# Nanobody mutants against the iron donor protein CyaY

The target is the iron donor protein CyaY: MLRRRLSGSSVSMTNQEYLHLADACLDRVANWLEGLDPEEVDYSTTDGMVSLDFPDGKKFVLNRQSGNSQMWLAAGVRAWHYNWSPESQAWLDDKDQHELYARIAEVVGEKIGRTVTL

The starting nanobody, numbered sequentially along its chain: QWQLVESGGGLVQAGGSLRLSCTASGFTFSLSRMGWYRQTAGNEREWVAFIRMSGRTSYADSVKGRFTISRDNAKNTVYLQMNSLKPEDTAVYYCAATAPIVTPDETLVDEYWGQGTPVTVSS

The two are predicted to dock like this:
């Protein structure tokens, strides 16, 4: 991938690259959820979003946010925004740099009462 | 902008049946978890039944085997079939939805409530 260097040494991702990475992220999470017990957590997808349902009536949402080139996760009153890191090959939270899949596994695990990994 | 409109409540004798309906608009019904709650005078609102976007259902112990929740995504409608009604089922029944909201500025999950439909079960 060719990148245009600007004053200040910033690097940006094309929209096509972002959509590829974002959709791969959504697919990975959906595939992971398919392997879980639907009585514990159920899910559905639409373009740009994976929505999770729990038996206690709560929902989590993972969506692409193309305007910011991010992935956004909402889990109850908590919400996080993730940037792609080419160095780490990971989606990292834009405030404390925690990794997206680890956070998803953590918040889903809290809801279903057992440890899960993504 | 959003609406939840309940119908089907009324007066019924013990042992009888009622079917409640709730029609939704203004949010993505097929991605929403739908539910029914009820409230008796002087008490907190009590969960009755949920139906997830997949169609999977959950029930409170007090109504298992007597009540059935279902949904029709083509009509944006959730139903509660209430059979073998007892006087303790007397309450105001509320339709509720839990839906994702995704905008350019935020992602969140929100809850919507109907105005309620009264059900009275006479002994």
């Amino acid at each position: 991938m060719l990148r245009r260097r600007l004053s200040g040494s910033s690097v940006s991702m094309t929209n096509q690259e972002y959509l590829h990475l974002a959709d791969a992220c959504l697919d990975r999470v959906a595939n992971w959820l398919e392997g879980l017990d639907p009585e514990e957590v159920d899910y559905s997808t639409t373009d740009g979003m994976v929505s999770l349902d729990f038996p206690d009536g709560k929902k989590f949402v993972l969506n692409r946010q193309s305007g910011n080139s991010q992935m956004w996760l909402a889990a109850g009153v908590r919400a996080w925004h993730y940037n792609w890191s080419p160095e780490s090959q990971a989606w990292l939270d834009d405030k404390d740099q925690h990794e997206l899949y680890a956070r998803i596994a953590e918040v889903v695990g809290e809801k279903i009462g057992r440890t899960v990994t993504l | 902008q959003w609406q939840l409109v309940e119908s089907g409540g009324g007066l019924v004798q013990a042992g009888g049946s009622l079917r409640l309906s709730c029609t939704a608009s203004g949010f993505t019904f097929s991605l929403s978890r739908m539910g029914w709650y009820r409230q008796t005078a002087g008490n907190e609102r009590e969960w009755v039944a949920f139906i997830r976007m997949s169609g999977r259902t959950s029930y409170a112990d007090s109504v298992k085997g007597r009540f059935t929740i279902s949904r029709d995504n083509a009509k944006n409608t959730v139903y509660l079939q209430m059979n073998s009604l007892k006087p303790e089922d007397t309450a105001v029944y509320y339709c509720a939805a839990t839906a994702p909201i995704v905008t350019p500025d935020e992602t969140l999950v929100d809850e919507y409530w109907g105005q309620g439909t009264p059900v009275t079960v006479s002994s």

All structures and effects on binding here are computed estimates, and none has been tested by experiment.

1. What happens with methionine in place of the nanobody's Phe50 and serine in place of its Thr107? Prediction: Computed binding goes down relative to the starting design, our baseline. There, Phe50 in CDR2 rests on the target's Gly57, while Thr107 in CDR3 packs against CyaY's Val61 and Asn63 and hydrogen-bonds to the latter. Serine keeps the hydroxyl but lacks the methyl group, and methionine is more flexible than a ring. Either could loosen the fit, although the mutant cannot be placed reliably.

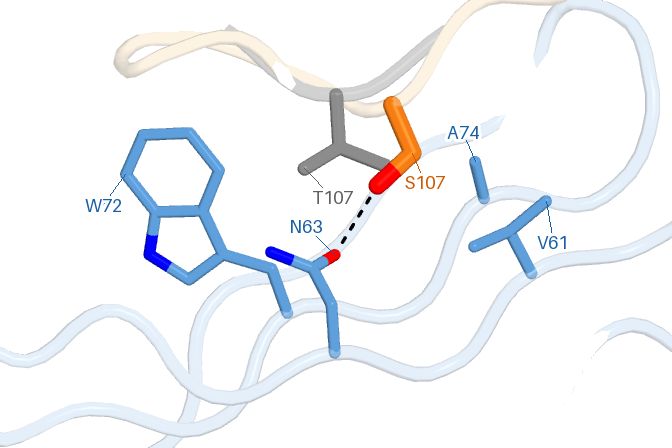
Serine in place of Thr107, with the old side chain gray, the new one orange, and target residues Val61, Asn63, Trp72 and Ala74 blue. Dashes in these pictures mark polar contacts in a single prediction; a bond that most other predictions lack is treated as absent in the text.

2. How does tyrosine in place of Met53 fare? Prediction: The modelled interaction gets weaker. This CDR2 methionine lies against the target's strand residues Tyr43, Ser44, Ser51 and Asp53, and its backbone hydrogen-bonds to Asp53. A rigid ring may follow that surface less easily than a pliable chain, but the mutant's pose is uncertain.

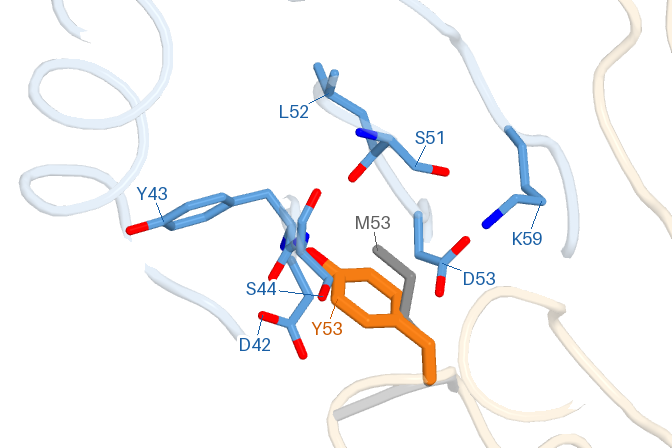
Tyrosine in place of Met53, overlaid on the baseline pose beside target Tyr43, Ser44, Ser51 and Asp53.

3. What about histidine in place of Phe50 with glutamine in place of Ser54? Prediction: This mutant is inferior by the score. In the baseline's CDR2, Phe50 covers the target's Gly57 and Ser54 hydrogen-bonds to the target's Asp42. Histidine makes the ring more polar, and glutamine may be too long for the same bond. With no dependable structure, neither mutation can be singled out.

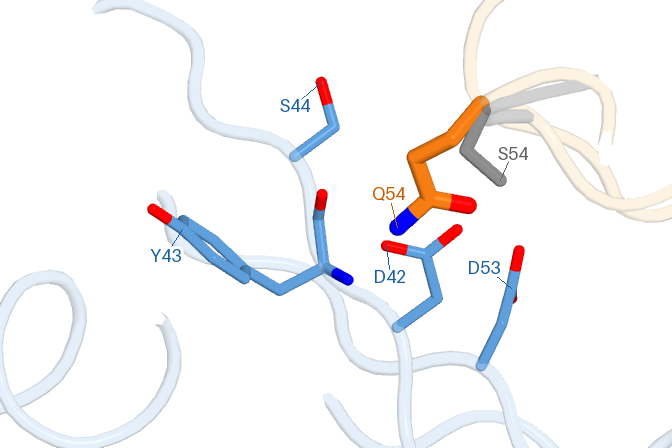
Glutamine in place of Ser54, set on the baseline pose near target Asp42 and Ser44.

4. Which way does binding move with tyrosine in place of Arg52 and serine in place of Met53? Prediction: Computed binding goes down. Arg52 in CDR2 forms a salt bridge with CyaY's Glu39, hydrogen-bonds to its Pro38 backbone and leans on its Asp53. The mutations remove a positive charge beside acidic residues and most of the methionine's packing surface. Both losses could matter, though the new contacts are unresolved.

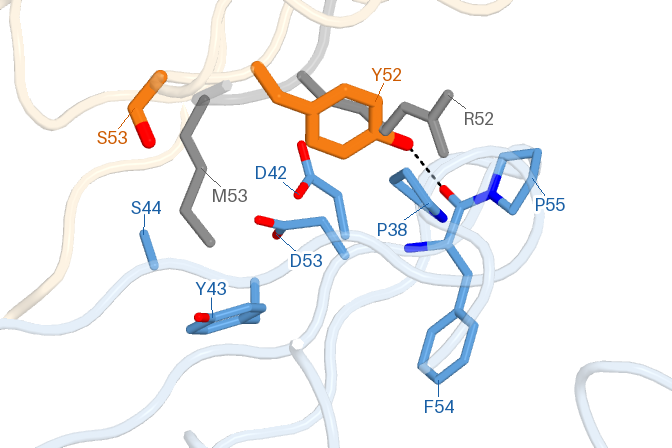
Tyrosine in place of Arg52 and serine in place of Met53, with target Pro38, Tyr43, Ser44 and Asp53.

5. What follows from lysine in place of Arg33 and glycine in place of Arg56? Prediction: The pair makes the modelled interaction weaker. Arg33 in CDR1 touches the target's Gly57 and hydrogen-bonds to its backbone. Arg56 in CDR2 lies against the target's Pro38 and pairs with its Glu39. Lysine retains the charge with different hydrogen-bonding geometry, whereas glycine removes the side chain entirely. The model offers no trustworthy pose to show which matters.

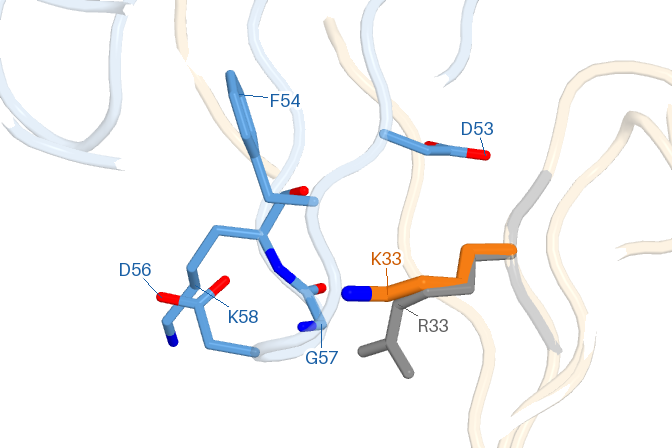
Lysine in place of Arg33, superimposed on the baseline near target Asp53 and Gly57.

6. And with tryptophan in place of Arg33, glycine in place of Arg56 and aspartate in place of Thr103? Prediction: By the score, the combination is inferior. Besides the two arginines, it alters a CDR3 residue whose backbone hydrogen-bonds to the target's Gln65. Aspartate could in principle keep that bond, so the bulky ring or the lost positive charges may be responsible. This is conjecture, since the mutant's placement is unclear.

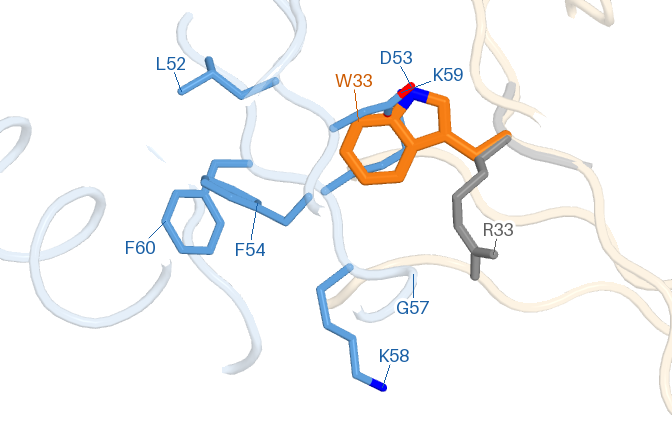
Tryptophan in place of Arg33, shown in the baseline pose with target Asp53, Gly57 and Lys59.

7. What is the effect of lysine in place of Leu31, isoleucine in place of Phe50 and asparagine in place of Pro104? Prediction: Together they send computed binding down. Leu31 in CDR1 nestles against CyaY's Thr46 and Met49, with a backbone hydrogen bond to its Lys59. Pro104 in CDR3 only grazes the target's Gln65 and Trp72. A charge may suit the leucine's patch poorly, and isoleucine offers no flat face for the target's Gly57, but no reliable pose confirms either idea.

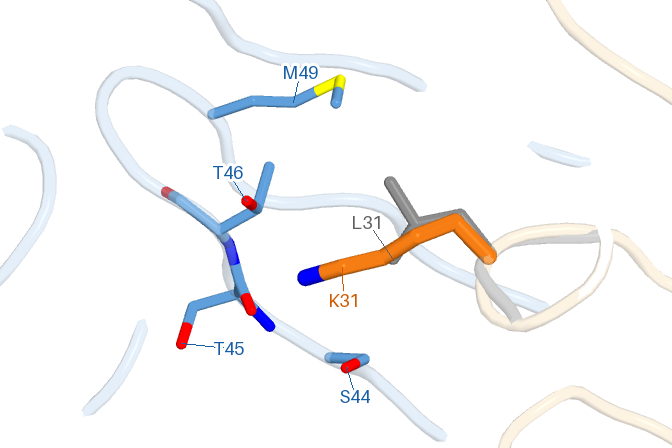
Lysine in place of Leu31, overlaid on the baseline beside target Thr46 and Met49.

8. What does tyrosine in place of Arg52 do alone? Prediction: The modelled interaction gets weaker. Neutral tyrosine cannot reproduce the salt bridge to the target's Glu39, and where its ring settles is uncertain. The inference is that, in this baseline, the arginine's contacts are worth more than anything the ring supplies.

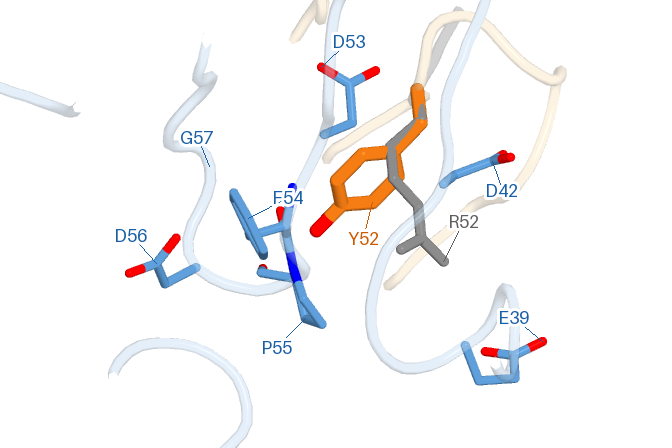
Tyrosine in place of Arg52, set on the baseline pose near target Glu39, Asp42 and Asp53.

9. How do threonine in place of Pro104 and aspartate in place of Val109 compare with the baseline? Prediction: The mutant comes out inferior by the score. Val109 in CDR3 packs against the target's Lys59. An acid might seem a natural partner, but much of a lysine is hydrocarbon, which may prefer valine. Losing proline could also loosen the loop. The modelled complex is too doubtful to decide.

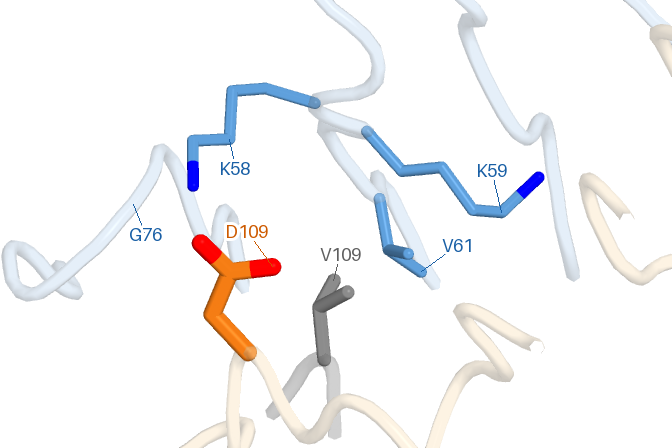
Aspartate in place of Val109, superimposed on the baseline with target Lys58, Lys59 and Val61.

10. What comes of lysine in place of Arg33, tyrosine in place of Arg52 and asparagine in place of Ser54? Prediction: Computed binding goes down. The original side chains make polar contacts with the target's Gly57, Pro38, Glu39 and Asp42, and their replacements cannot be positioned with confidence. Tyrosine alone is already unfavorable in this baseline, so the result says little about the other two mutations.

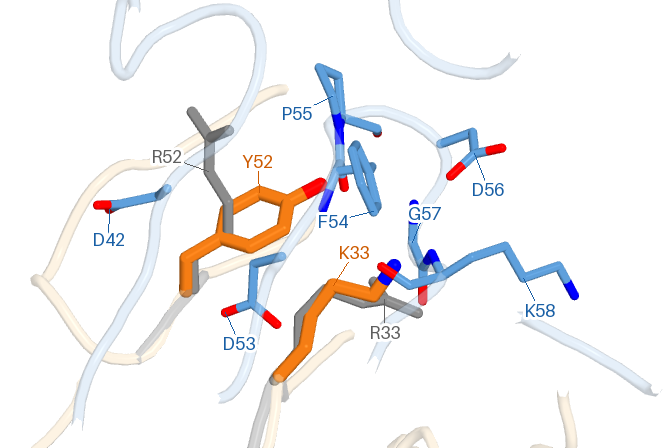
Tyrosine in place of Arg52 and lysine in place of Arg33, overlaid on the baseline near target Asp53 and Gly57.

11. Where do glutamine in place of Thr98 and methionine in place of Pro100 lead? Prediction: They lead to a weaker modelled interaction. Both original CDR3 residues press against CyaY's Lys59, and Pro100 also meets its Met49. Longer side chains might crowd this spot, or the loop might need proline's stiffness. The mutant's own geometry remains unsettled.

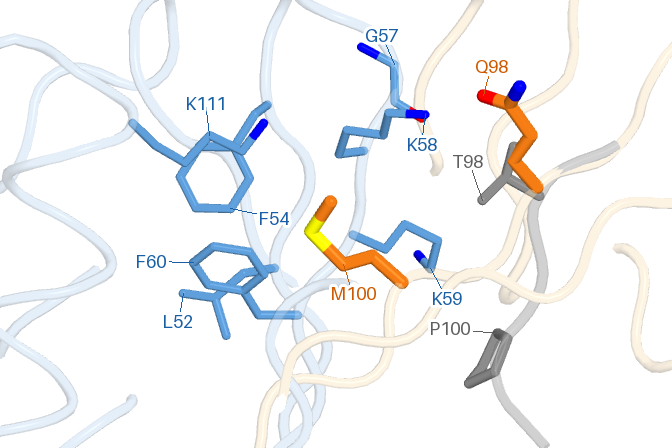
Glutamine in place of Thr98 and methionine in place of Pro100, shown in the baseline pose with target Gly57, Lys58 and Lys59.

12. What happens with threonine in place of Arg33 and leucine in place of Arg56? Prediction: Computed binding goes up sharply, and this mutant becomes the baseline. Thr33 still touches the target's Gly57, but its hydrogen bond goes to the target's Asp53 instead. Leu56 gives up the salt bridge with CyaY's Glu39 and packs against its Pro38 and Asp42. Elsewhere, the nanobody's Phe50 gains contact with target Asp56, while its Leu31 loses target Thr46. A short hydroxyl side chain at position 33 may let the surfaces fit together better, though the credit belongs to the pair.

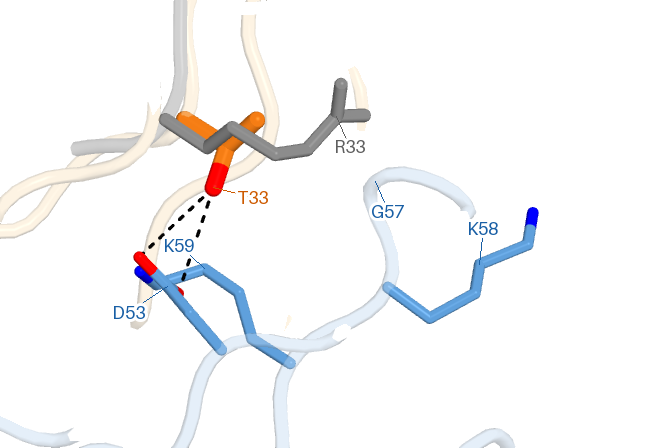
Threonine in place of Arg33, with target Asp53, Gly57, Lys58 and Lys59.

13. What about arginine in place of Ser32 with asparagine in place of Thr107? Prediction: This mutant is far inferior by the score. Ser32 in CDR1 only brushes the target's Lys59, so arginine would bring bulk and a like charge nearby. Thr107 fits against CyaY's Val61, Asn63 and Trp72 and hydrogen-bonds to Asn63. Asparagine can form hydrogen bonds but lacks threonine's methyl group. Either mutation could be costly, and there is no credible pose to separate them.

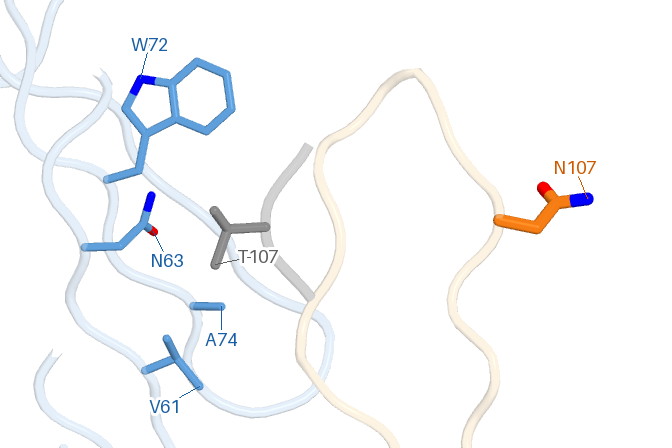
Asparagine in place of Thr107, overlaid on the baseline beside target Val61, Asn63 and Trp72.

14. How does a mutant fare with tyrosine in place of Arg52, arginine in place of Leu56 and aspartate in place of Pro104? Prediction: The modelled interaction gets much stronger, and all three mutations enter the baseline. Beforehand, Arg52 hydrogen-bonds to the target's Pro38 backbone and touches its Asp53 and Phe54, but no longer pairs with Glu39. Tyr52 keeps just the Asp53 contact, while the restored Arg56 lies on the target's Pro38 and bridges to Glu39. Asp104, like the proline, hardly reaches target Gln65 and Trp72. The nanobody's Leu31 gains packing with CyaY's Thr46 and Met49, and its Ser54 gains a backbone hydrogen bond to CyaY's Ser44. Met53 loses its contacts with target Tyr43 and Ser51 and its backbone bond to Asp53. Tyrosine may be acceptable now because it displaces no salt bridge, but its own contribution is not isolated.

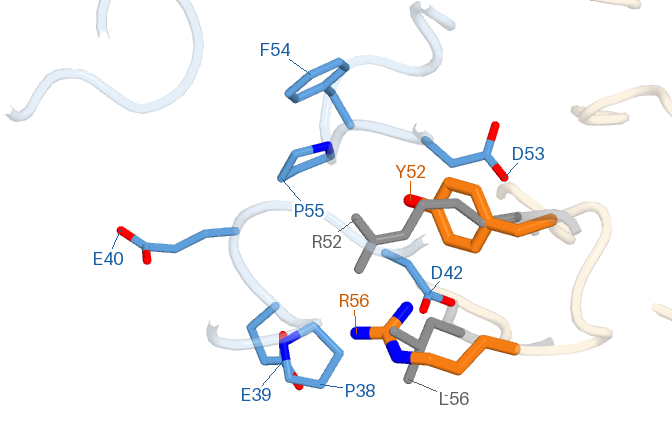
Tyrosine in place of Arg52 and arginine in place of Leu56, with target Pro38, Glu39, Asp42 and Asp53.

15. What does arginine in place of Leu108 do? Prediction: The mutant is superior by the score and becomes the baseline. At this CDR3 position, leucine and arginine alike only skim the target's Ala74, so the contacts do not explain the gain.

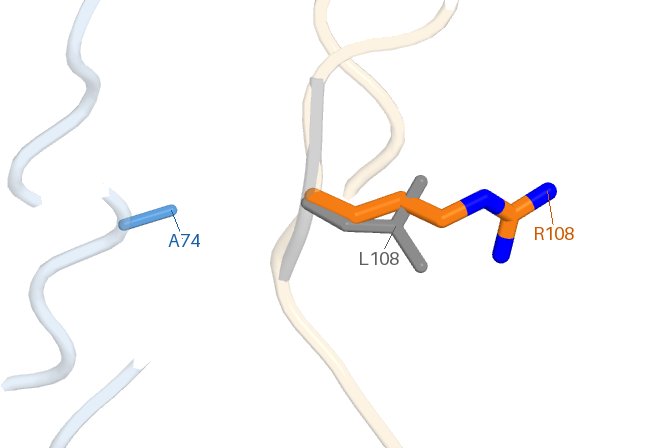
Arginine in place of Leu108, beside target Ala74.

The best design overall carries Thr33, Tyr52, Asp104 and Arg108, with a confidently modelled interface and computed binding far above that of the start: QWQLVESGGGLVQAGGSLRLSCTASGFTFSLSTMGWYRQTAGNEREWVAFIYMSGRTSYADSVKGRFTISRDNAKNTVYLQMNSLKPEDTAVYYCAATAPIVTDDETRVDEYWGQGTPVTVSS

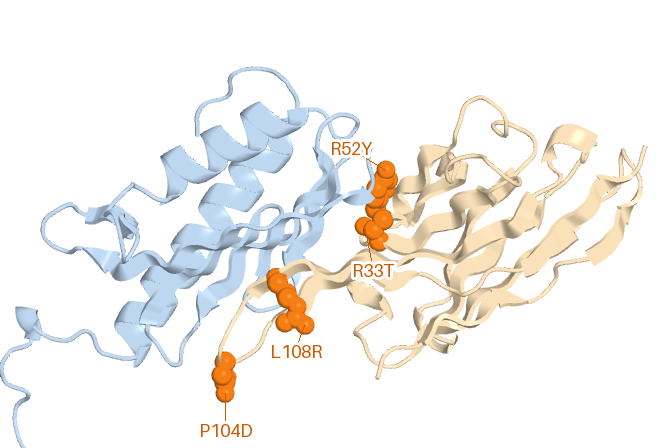
The whole final complex, with CyaY pale blue, the nanobody pale orange and the side chains that differ from the start as orange spheres.

What, then, does CyaY want from a binder? Along its acidic patch, the predictions favor small hydroxyl side chains and a positive charge: the nanobody's Thr33 hydrogen-bonds to target Asp53, and Ser54 to target Asp42, which is also Arg56's salt-bridge partner in the final model. The binder's aromatic Phe50 and Tyr52 cover target Asp56, Gly57 and Asp53. Its nonpolar Leu31 lies on target Thr46 and Met49, and its flexible Met53 on target Ser44.

In CDR3, the predictions favor compact side chains: Pro100 and Val109 against the target's Lys59, and Thr107 offering both packing and a hydrogen bond around its Asn63. The binder's Glu111 pairs with target Lys58, and arginine is preferred to leucine at position 108.

The predictions argue against tyrosine at binder position 53. Less directly, because these mutations come in combinations, they discourage lysine at 31, arginine at 32, aspartate at 109, glycine at 56, and replacing Phe50 or Thr107. Position 52 depends on its context: tyrosine lowers computed binding in the starting design, yet is part of the best one.